# Side-chain replacements in a nanobody modeled against a DUF4873 protein

The target was a DUF4873 domain-containing protein from Nocardiopsis.

Target sequence: MSGMGDDEEEYRGPVTLVFDGRPVEAEAFIAGHFDPLTGAYAWVGRVGPHPGVAAEYDAGNTAVLVRTPEGHEGAGRLTDRNVWGGHRLQGTGAPPFAVPVVDPAED

Starting nanobody, numbered sequentially along the chain: QVQLVESGGGLVQAGGSLRLSCAASGFTLPILIMAWYRQAPGKEREWVAAIDVVFGGIKYADSVKGRFTISRDNAKNTVYLQMNSLKPEDTAVYYCYVSTFYDYWGQGTQVTVSA

Predicted starting complex, target first:
Amino acid sequence: MSGMGDDEEEYRGPVTLVFDGRPVEAEAFIAGHFDPLTGAYAWVGRVGPHPGVAAEYDAGNTAVLVRTPEGHEGAGRLTDRNVWGGHRLQGTGAPPFAVPVVDPAED
Amino acid sequence: QVQLVESGGGLVQAGGSLRLSCAASGFTLPILIMAWYRQAPGKEREWVAAIDVVFGGIKYADSVKGRFTISRDNAKNTVYLQMNSLKPEDTAVYYCYVSTFYDYWGQGTQVTVSA
Repeated sequence: MSGMGDDEEEYRGPVTLVFDGRPVEAEAFIAGHFDPLTGAYAWVGRVGPHPGVAAEYDAGNTAVLVRTPEGHEGAGRLTDRNVWGGHRLQGTGAPPFAVPVVDPAED
Repeated sequence: QVQLVESGGGLVQAGGSLRLSCAASGFTLPILIMAWYRQAPGKEREWVAAIDVVFGGIKYADSVKGRFTISRDNAKNTVYLQMNSLKPEDTAVYYCYVSTFYDYWGQGTQVTVSA
């Protein structure tokens, strides 16, 4: 759908979440934006309910490498769980999806 | 500026109905969850109903299941709570909640159910 005049830098679909070398396949929705205060790209998202992800989160393994089928990778972390059992995901730097090149001072 | 504006609260007799609305505006990130919470005097805020905007799930607290219906208007970023068969124990301030990657709360709207 058209995202005219807003942040259409997002990904919906399958991801591989790697917890200290242990891969878990899940569904995710991830969106990002350039943060002019830090000078870095910031991305946040949500992982759908998944027993393997919940097990890693409950064990305290929140650091995650996020990989999409197109080969993009982003380092992030799981931060909380919602009422459906899904988890919030966030990171800074390279996101796990393709983004257009933008001027950091742009607004 | 992010704004959540609740409306539709008021005084109603037991057995009656009310429809709450929450208009959400000023969001620059995608909305992920829309929900209603309530807080009665002297009690903790409790979750009432929620919509998962991304994956489409709806969930209700046991105390309202079958009586309340949550819905949304995608075009207006508005979430509704249809409250039927109201009971005095439903008396509370009702808060709109919206989650992007961050949490946002409305100011609340009073619902009072008289016996």

All structures and binding effects described here were computed rather than measured and, however plausible, remain predictions.

Round 1. Following Ile33Leu in CDR1, the nanobody was predicted to bind about as strongly as the parent (the best design so far, here the starting one). Ile33 had packed against target Asn82 and Trp84, whereas leucine retained only Trp84. Hydrophobic contact with the tryptophan appeared sufficient, and the parent was kept.

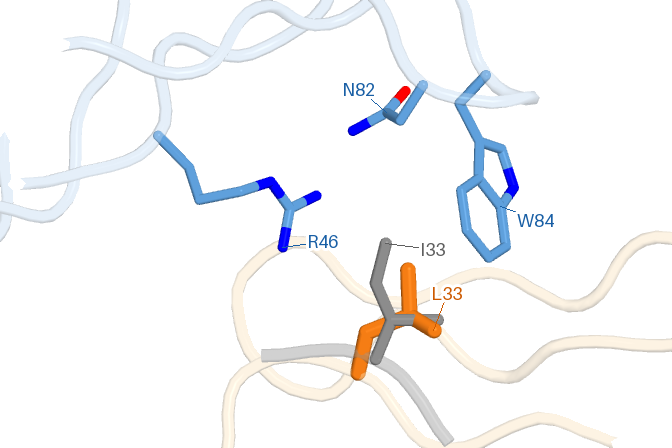
Ile33Leu beside target Arg46, Asn82 and Trp84, with the old side chain in gray, the new one in orange and target residues in blue. Dashes in these pictures mark polar contacts in a single prediction; the description keeps to bonds found in a majority of the models.

Round 2. Predicted binding under Ala50Asp in CDR2 was severely impaired. Ala50 had rested against target Trp84, and with aspartate the complex could not be modeled with confidence. Burying a carboxylate against the indole ring, where a methyl group had fitted, was probably costly. Alanine stayed.

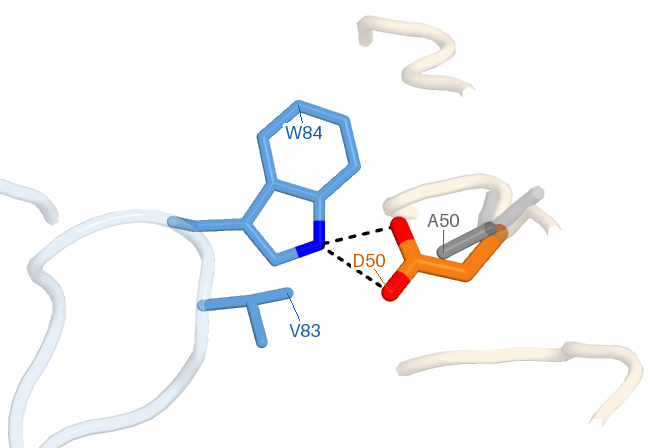
Ala50Asp with target Val83 and Trp84.

Round 3. Introducing Tyr102Phe in CDR3 produced no appreciable shift in computed binding. Tyr102 had only grazed target Arg88, and phenylalanine made no persistent contact with the target. The hydroxyl seemed to contribute little, and the replacement was not adopted.

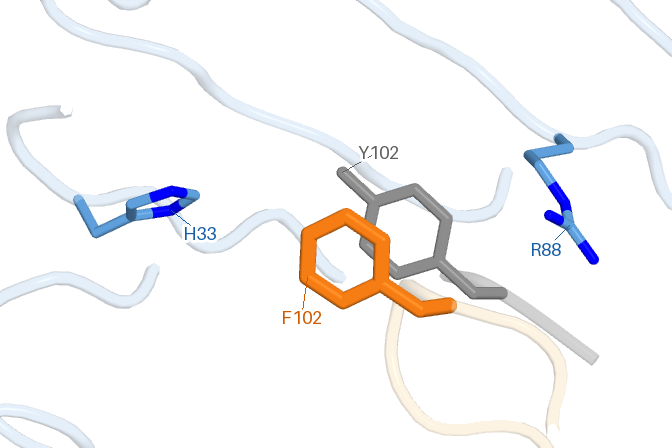
Tyr102Phe with target His33 and Arg88.

Round 4. When Tyr102Asp was modeled, the stability of the complex was essentially unaffected. The marginal contact with target Arg88 disappeared, and aspartate formed no lasting salt bridge in its place. Binder Pro30 also lost its packing on target Ala31. With round 3, this suggested that the side chain at 102 mattered little. The parent was retained.

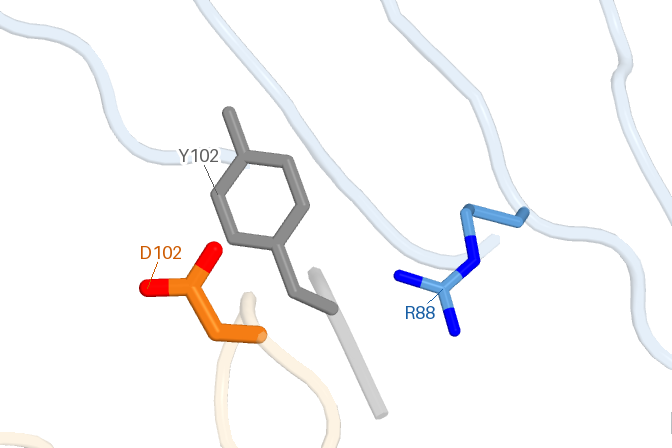
Tyr102Asp with target Arg88.

Round 5. The Ser99Arg variant, altered in CDR3, underperformed the parent in predicted binding. Ser99 had lain at the edge of contact with target Arg88, and the variant yielded no reliable binding arrangement. A long, positive side chain may have crowded or repelled the target arginine. The replacement was discarded.

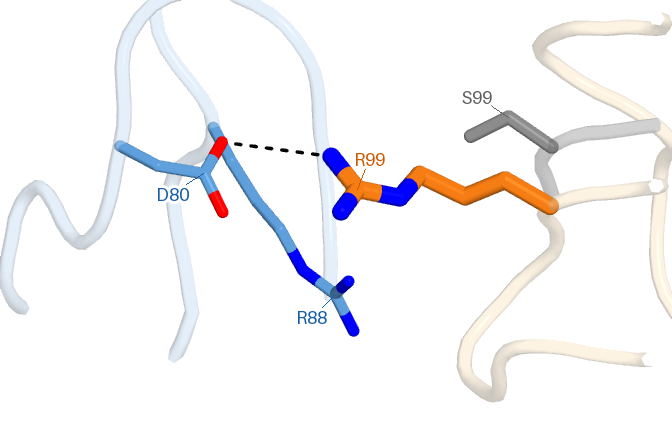
Ser99Arg with target Asp80 and Arg88.

Round 6. Following Leu29Met in CDR1, the nanobody was expected to bind about as strongly as before. Leucine had just reached target His33, while the longer, more flexible methionine packed against both Ala31 and His33. This added contact brought no evident gain, and leucine was kept.

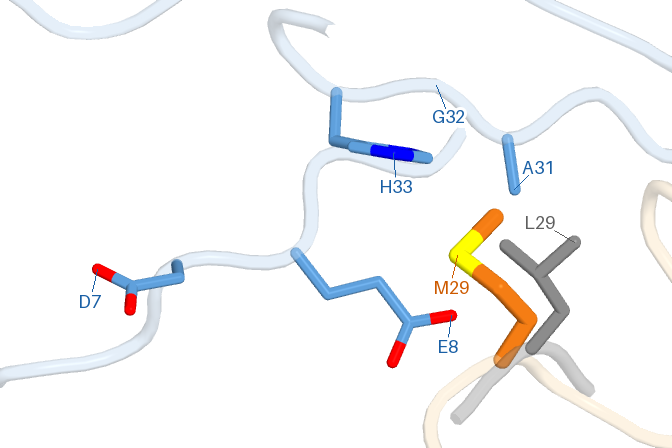
Leu29Met with target Asp7, Glu8, Ala31, Gly32 and His33.

Round 7. Computed binding under Ile58Met in CDR2 was preserved. Both isoleucine and methionine merely brushed target Trp84, consistent with a peripheral position where one hydrophobic residue could stand in for another. The parent was unchanged.

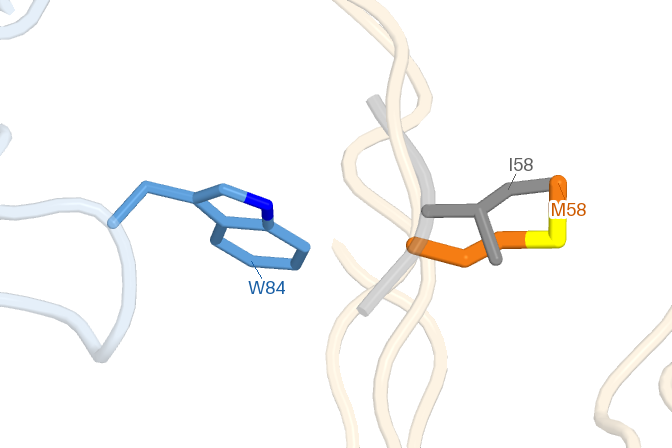
Ile58Met with target Trp84.

Round 8. Introducing Ile33Lys caused a steep decline in predicted binding. Isoleucine had packed against target Asn82 and Trp84, and lysine left the placement of the nanobody uncertain. Since leucine had been tolerated, the likely problem was a positive charge at a hydrophobic contact, with target Arg46 nearby. Isoleucine was retained.

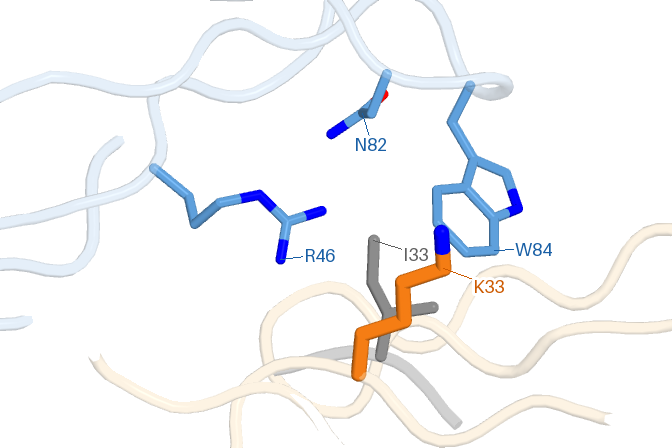
Ile33Lys with target Arg46, Asn82 and Trp84.

Round 9. When Leu32Phe in CDR1 was modeled, the complex was about as stable as that of the parent. Leucine had packed against target Phe29, and phenylalanine kept that contact while also reaching target Arg46. The ring was accommodated without a clear advantage and was not carried forward.

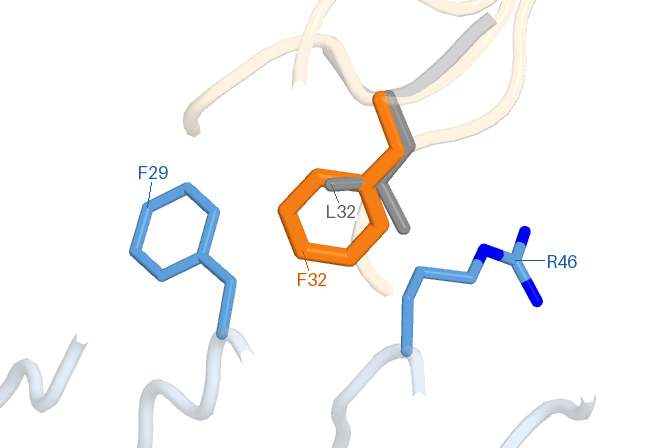
Leu32Phe with target Phe29 and Arg46.

Round 10. Predicted binding of the Phe55Pro variant, altered in CDR2, fell below that of the parent. Phe55 had lain against target Arg46 and Gly48, and proline gave no dependable model of the complex. Loss of the broad aromatic surface, a constrained loop backbone, or both could have been responsible. Phenylalanine stayed.

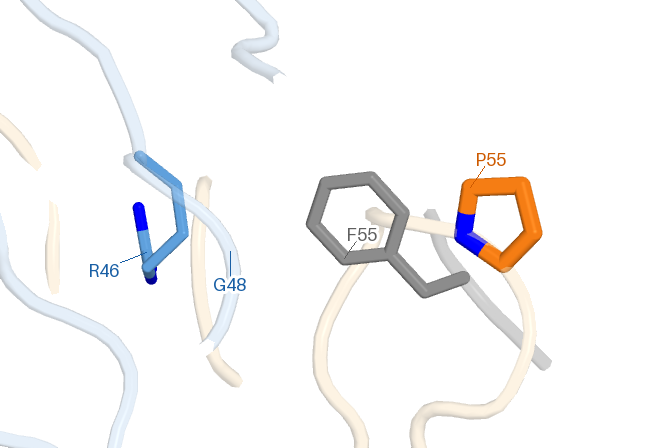
Phe55Pro with target Arg46 and Gly48.

Round 11. Following Phe101Tyr in CDR3, the nanobody was predicted to bind more strongly. Phe101 had packed against target Val44, with a backbone hydrogen bond to Arg88. Tyrosine packed across target Ala42, Trp43, Val44 and Gln90, made a backbone hydrogen bond to Gln90 instead, and hydrogen-bonded to Thr92. The pose shifted, with binder Leu32 exchanging target Phe29 for Arg88. Broader seating of the ring on the target's strands plausibly explained the gain, and this variant became the parent.

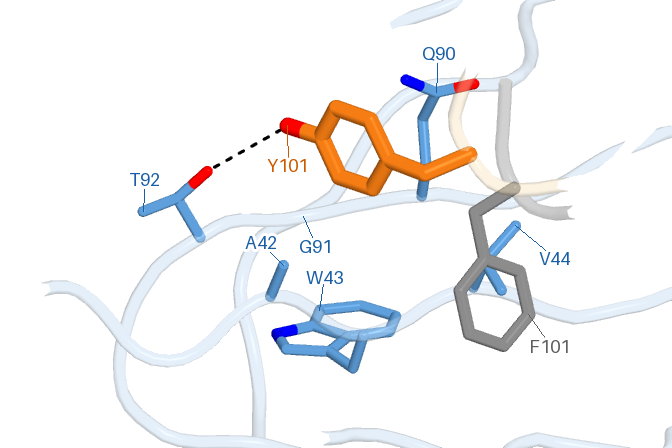
Phe101Tyr, with the old binder laid onto the new pose, beside target Ala42, Trp43, Val44, Gln90, Gly91 and Thr92.

Round 12. Modeled binding under Ser99Asn was improved. In the new parent, Ser99 had hydrogen-bonded to target Arg88, whereas asparagine packed against it. Binder Leu32 regained target Phe29, and Tyr101 added a backbone hydrogen bond to Arg88. Unlike the arginine of round 5, a compact neutral amide seemed to suit this spot, perhaps by letting neighboring residues settle. The replacement was carried forward.

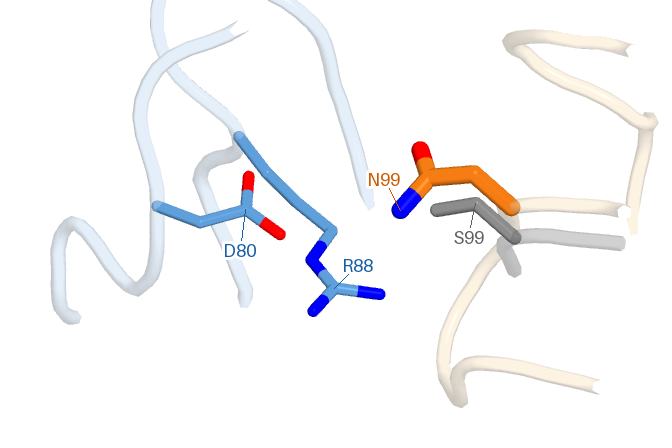
Ser99Asn with target Asp80 and Arg88.

Round 13. Introducing Thr100Ser in CDR3 improved predicted binding. Both residues made a backbone hydrogen bond to target Arg88, so the differences lay elsewhere. Binder Leu29 gained packing on target Ala42, Pro30 on Val44 and Leu32 on Gly45, while Asn99 lost its contact with Arg88. Removing the threonine methyl group may have allowed CDR1 to lie closer to the target. This variant became the parent.

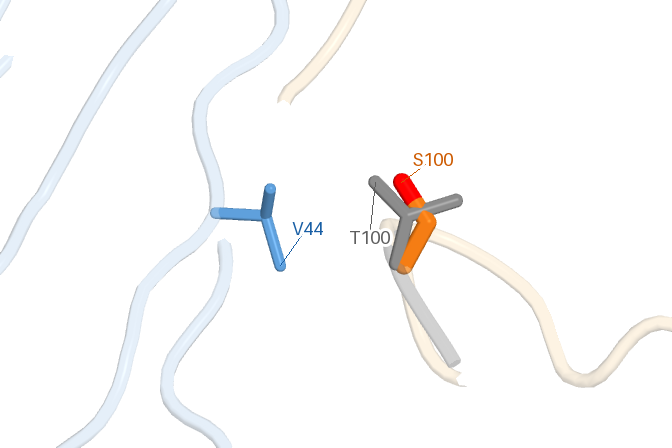
Thr100Ser with target Val44.

Round 14. When Asp103Arg in CDR3 was modeled, the complex was strongly destabilized. Aspartate had formed a salt bridge with target Arg88 while lying near the like-charged Asp80. Arginine reversed this, pairing with Asp80 and placing positive charge beside Arg88. Binder Asn99 gained a hydrogen bond to Arg88, but Leu32 and the Tyr102 backbone lost their contacts with it, and Pro30 left target Val44. Arg88 appeared to be the more valuable partner, probably because several binder residues relied on it. Aspartate was kept.

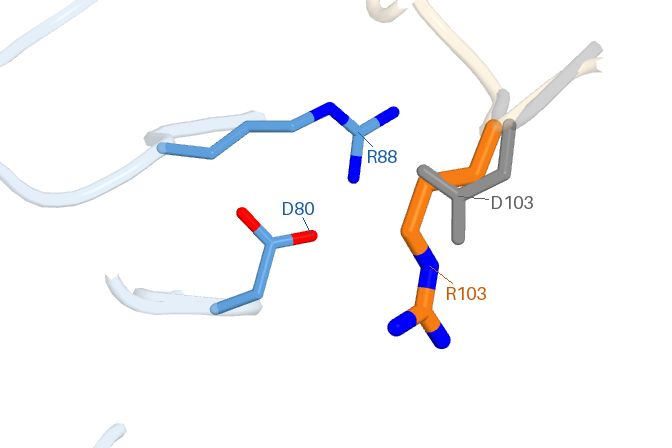
Asp103Arg with target Asp80 and Arg88.

Round 15. The Tyr101Phe variant paralleled the parent in computed binding. Phenylalanine reproduced the packing on target Ala42, Trp43, Val44 and Gln90, along with the backbone hydrogen bond to Gln90. The Thr92 hydrogen bond of round 11 was already absent in this parent. With Asn99 and Ser100 present, the ring apparently held its place without the hydroxyl. Tyrosine was retained.

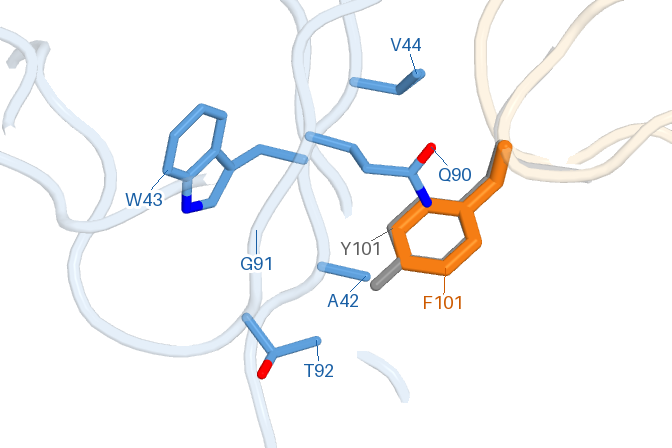
Tyr101Phe with target Ala42, Trp43, Val44, Gln90, Gly91 and Thr92.

Round 16. Following Lys59Trp in CDR2, the nanobody was predicted to bind far more weakly. Lysine had packed along target Val83 and Trp84 and hydrogen-bonded to the Val83 backbone. Tryptophan kept only the Trp84 contact. New packing of binder Ile33 on target Arg46 and Phe55 on Val47 did not compensate, suggesting that this target loop needed a slender side chain tipped with a hydrogen-bond donor. Lysine stayed.

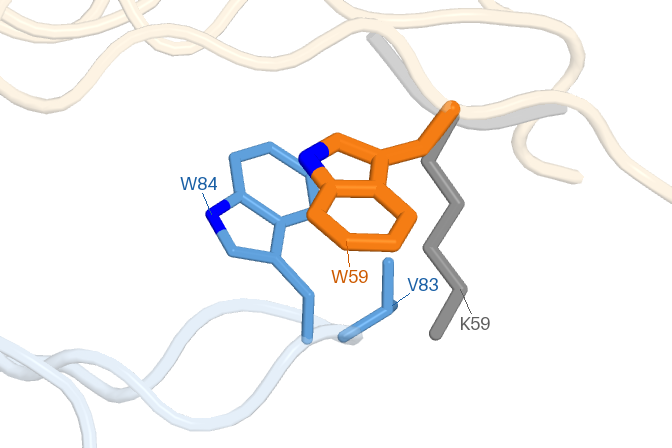
Lys59Trp with target Val83 and Trp84.

Round 17. Predicted binding under Leu32Tyr was severely impaired. Leucine had packed against target Phe29, Gly45, Arg46 and Arg88. Tyrosine gave up Arg88 and added packing on Val44 and a hydrogen bond to its backbone. Binder Leu29 gained target Ala31 but lost Ala42, while Thr28 lost target His33 and Pro30 lost Val44. Because phenylalanine had been tolerated in round 9, bulk alone was an incomplete explanation. The hydroxyl, or the closer fit of CDR1 in this parent, may have caused the loop to be displaced. The replacement was rejected.

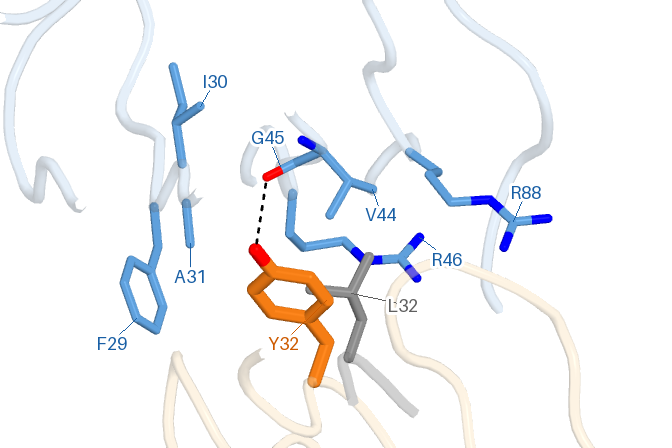
Leu32Tyr with target Phe29, Ile30, Ala31, Val44, Gly45, Arg46 and Arg88.

The best design was that of round 13, carrying Ser99Asn + Thr100Ser + Phe101Tyr. Its predicted binding was far better than that of the starting nanobody, and its interface was modeled with confidence.

Final sequence: QVQLVESGGGLVQAGGSLRLSCAASGFTLPILIMAWYRQAPGKEREWVAAIDVVFGGIKYADSVKGRFTISRDNAKNTVYLQMNSLKPEDTAVYYCYVNSYYDYWGQGTQVTVSA

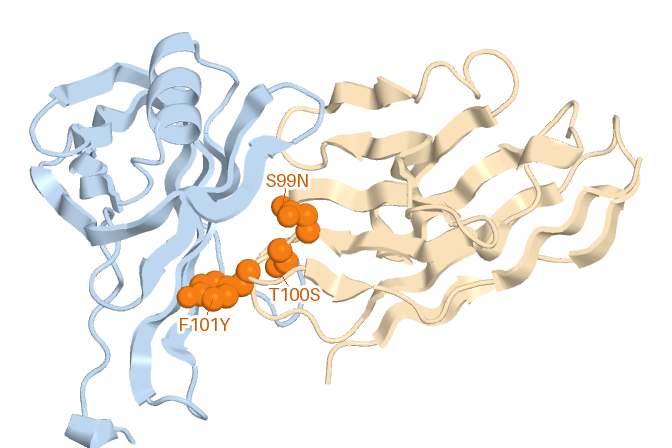
The whole final complex, with the target in pale blue, the binder in pale orange and side chains that differ from the start as orange spheres.

Against this target, the predictions favored an aromatic ring at binder position 101, lying across target Ala42, Trp43, Val44 and Gln90. Tyrosine gave the initial gain, although phenylalanine later served about as well. Around target Arg88 they favored neutral asparagine at 99, small serine at 100 and acidic aspartate at 103, with backbone hydrogen bonds from 100 and 102. In CDR1, hydrophobic Leu29, Pro30 and Leu32 covered the strands bearing target Phe29, His33 and Val44.

At the target's Val83 and Trp84 loop, the predictions favored an aliphatic residue at binder position 33, alanine at 50 and lysine at 59. Target Arg46 was engaged by the ring of binder Phe55 and by a salt bridge from Asp52, which was not varied. Positions 29, 58 and 102 tolerated the replacements tried, without benefit. The predictions argued against charge at 33 or 50 beside target Trp84, arginine at 99 or 103 beside target Arg88, proline at 55, tryptophan at 59 and tyrosine at 32.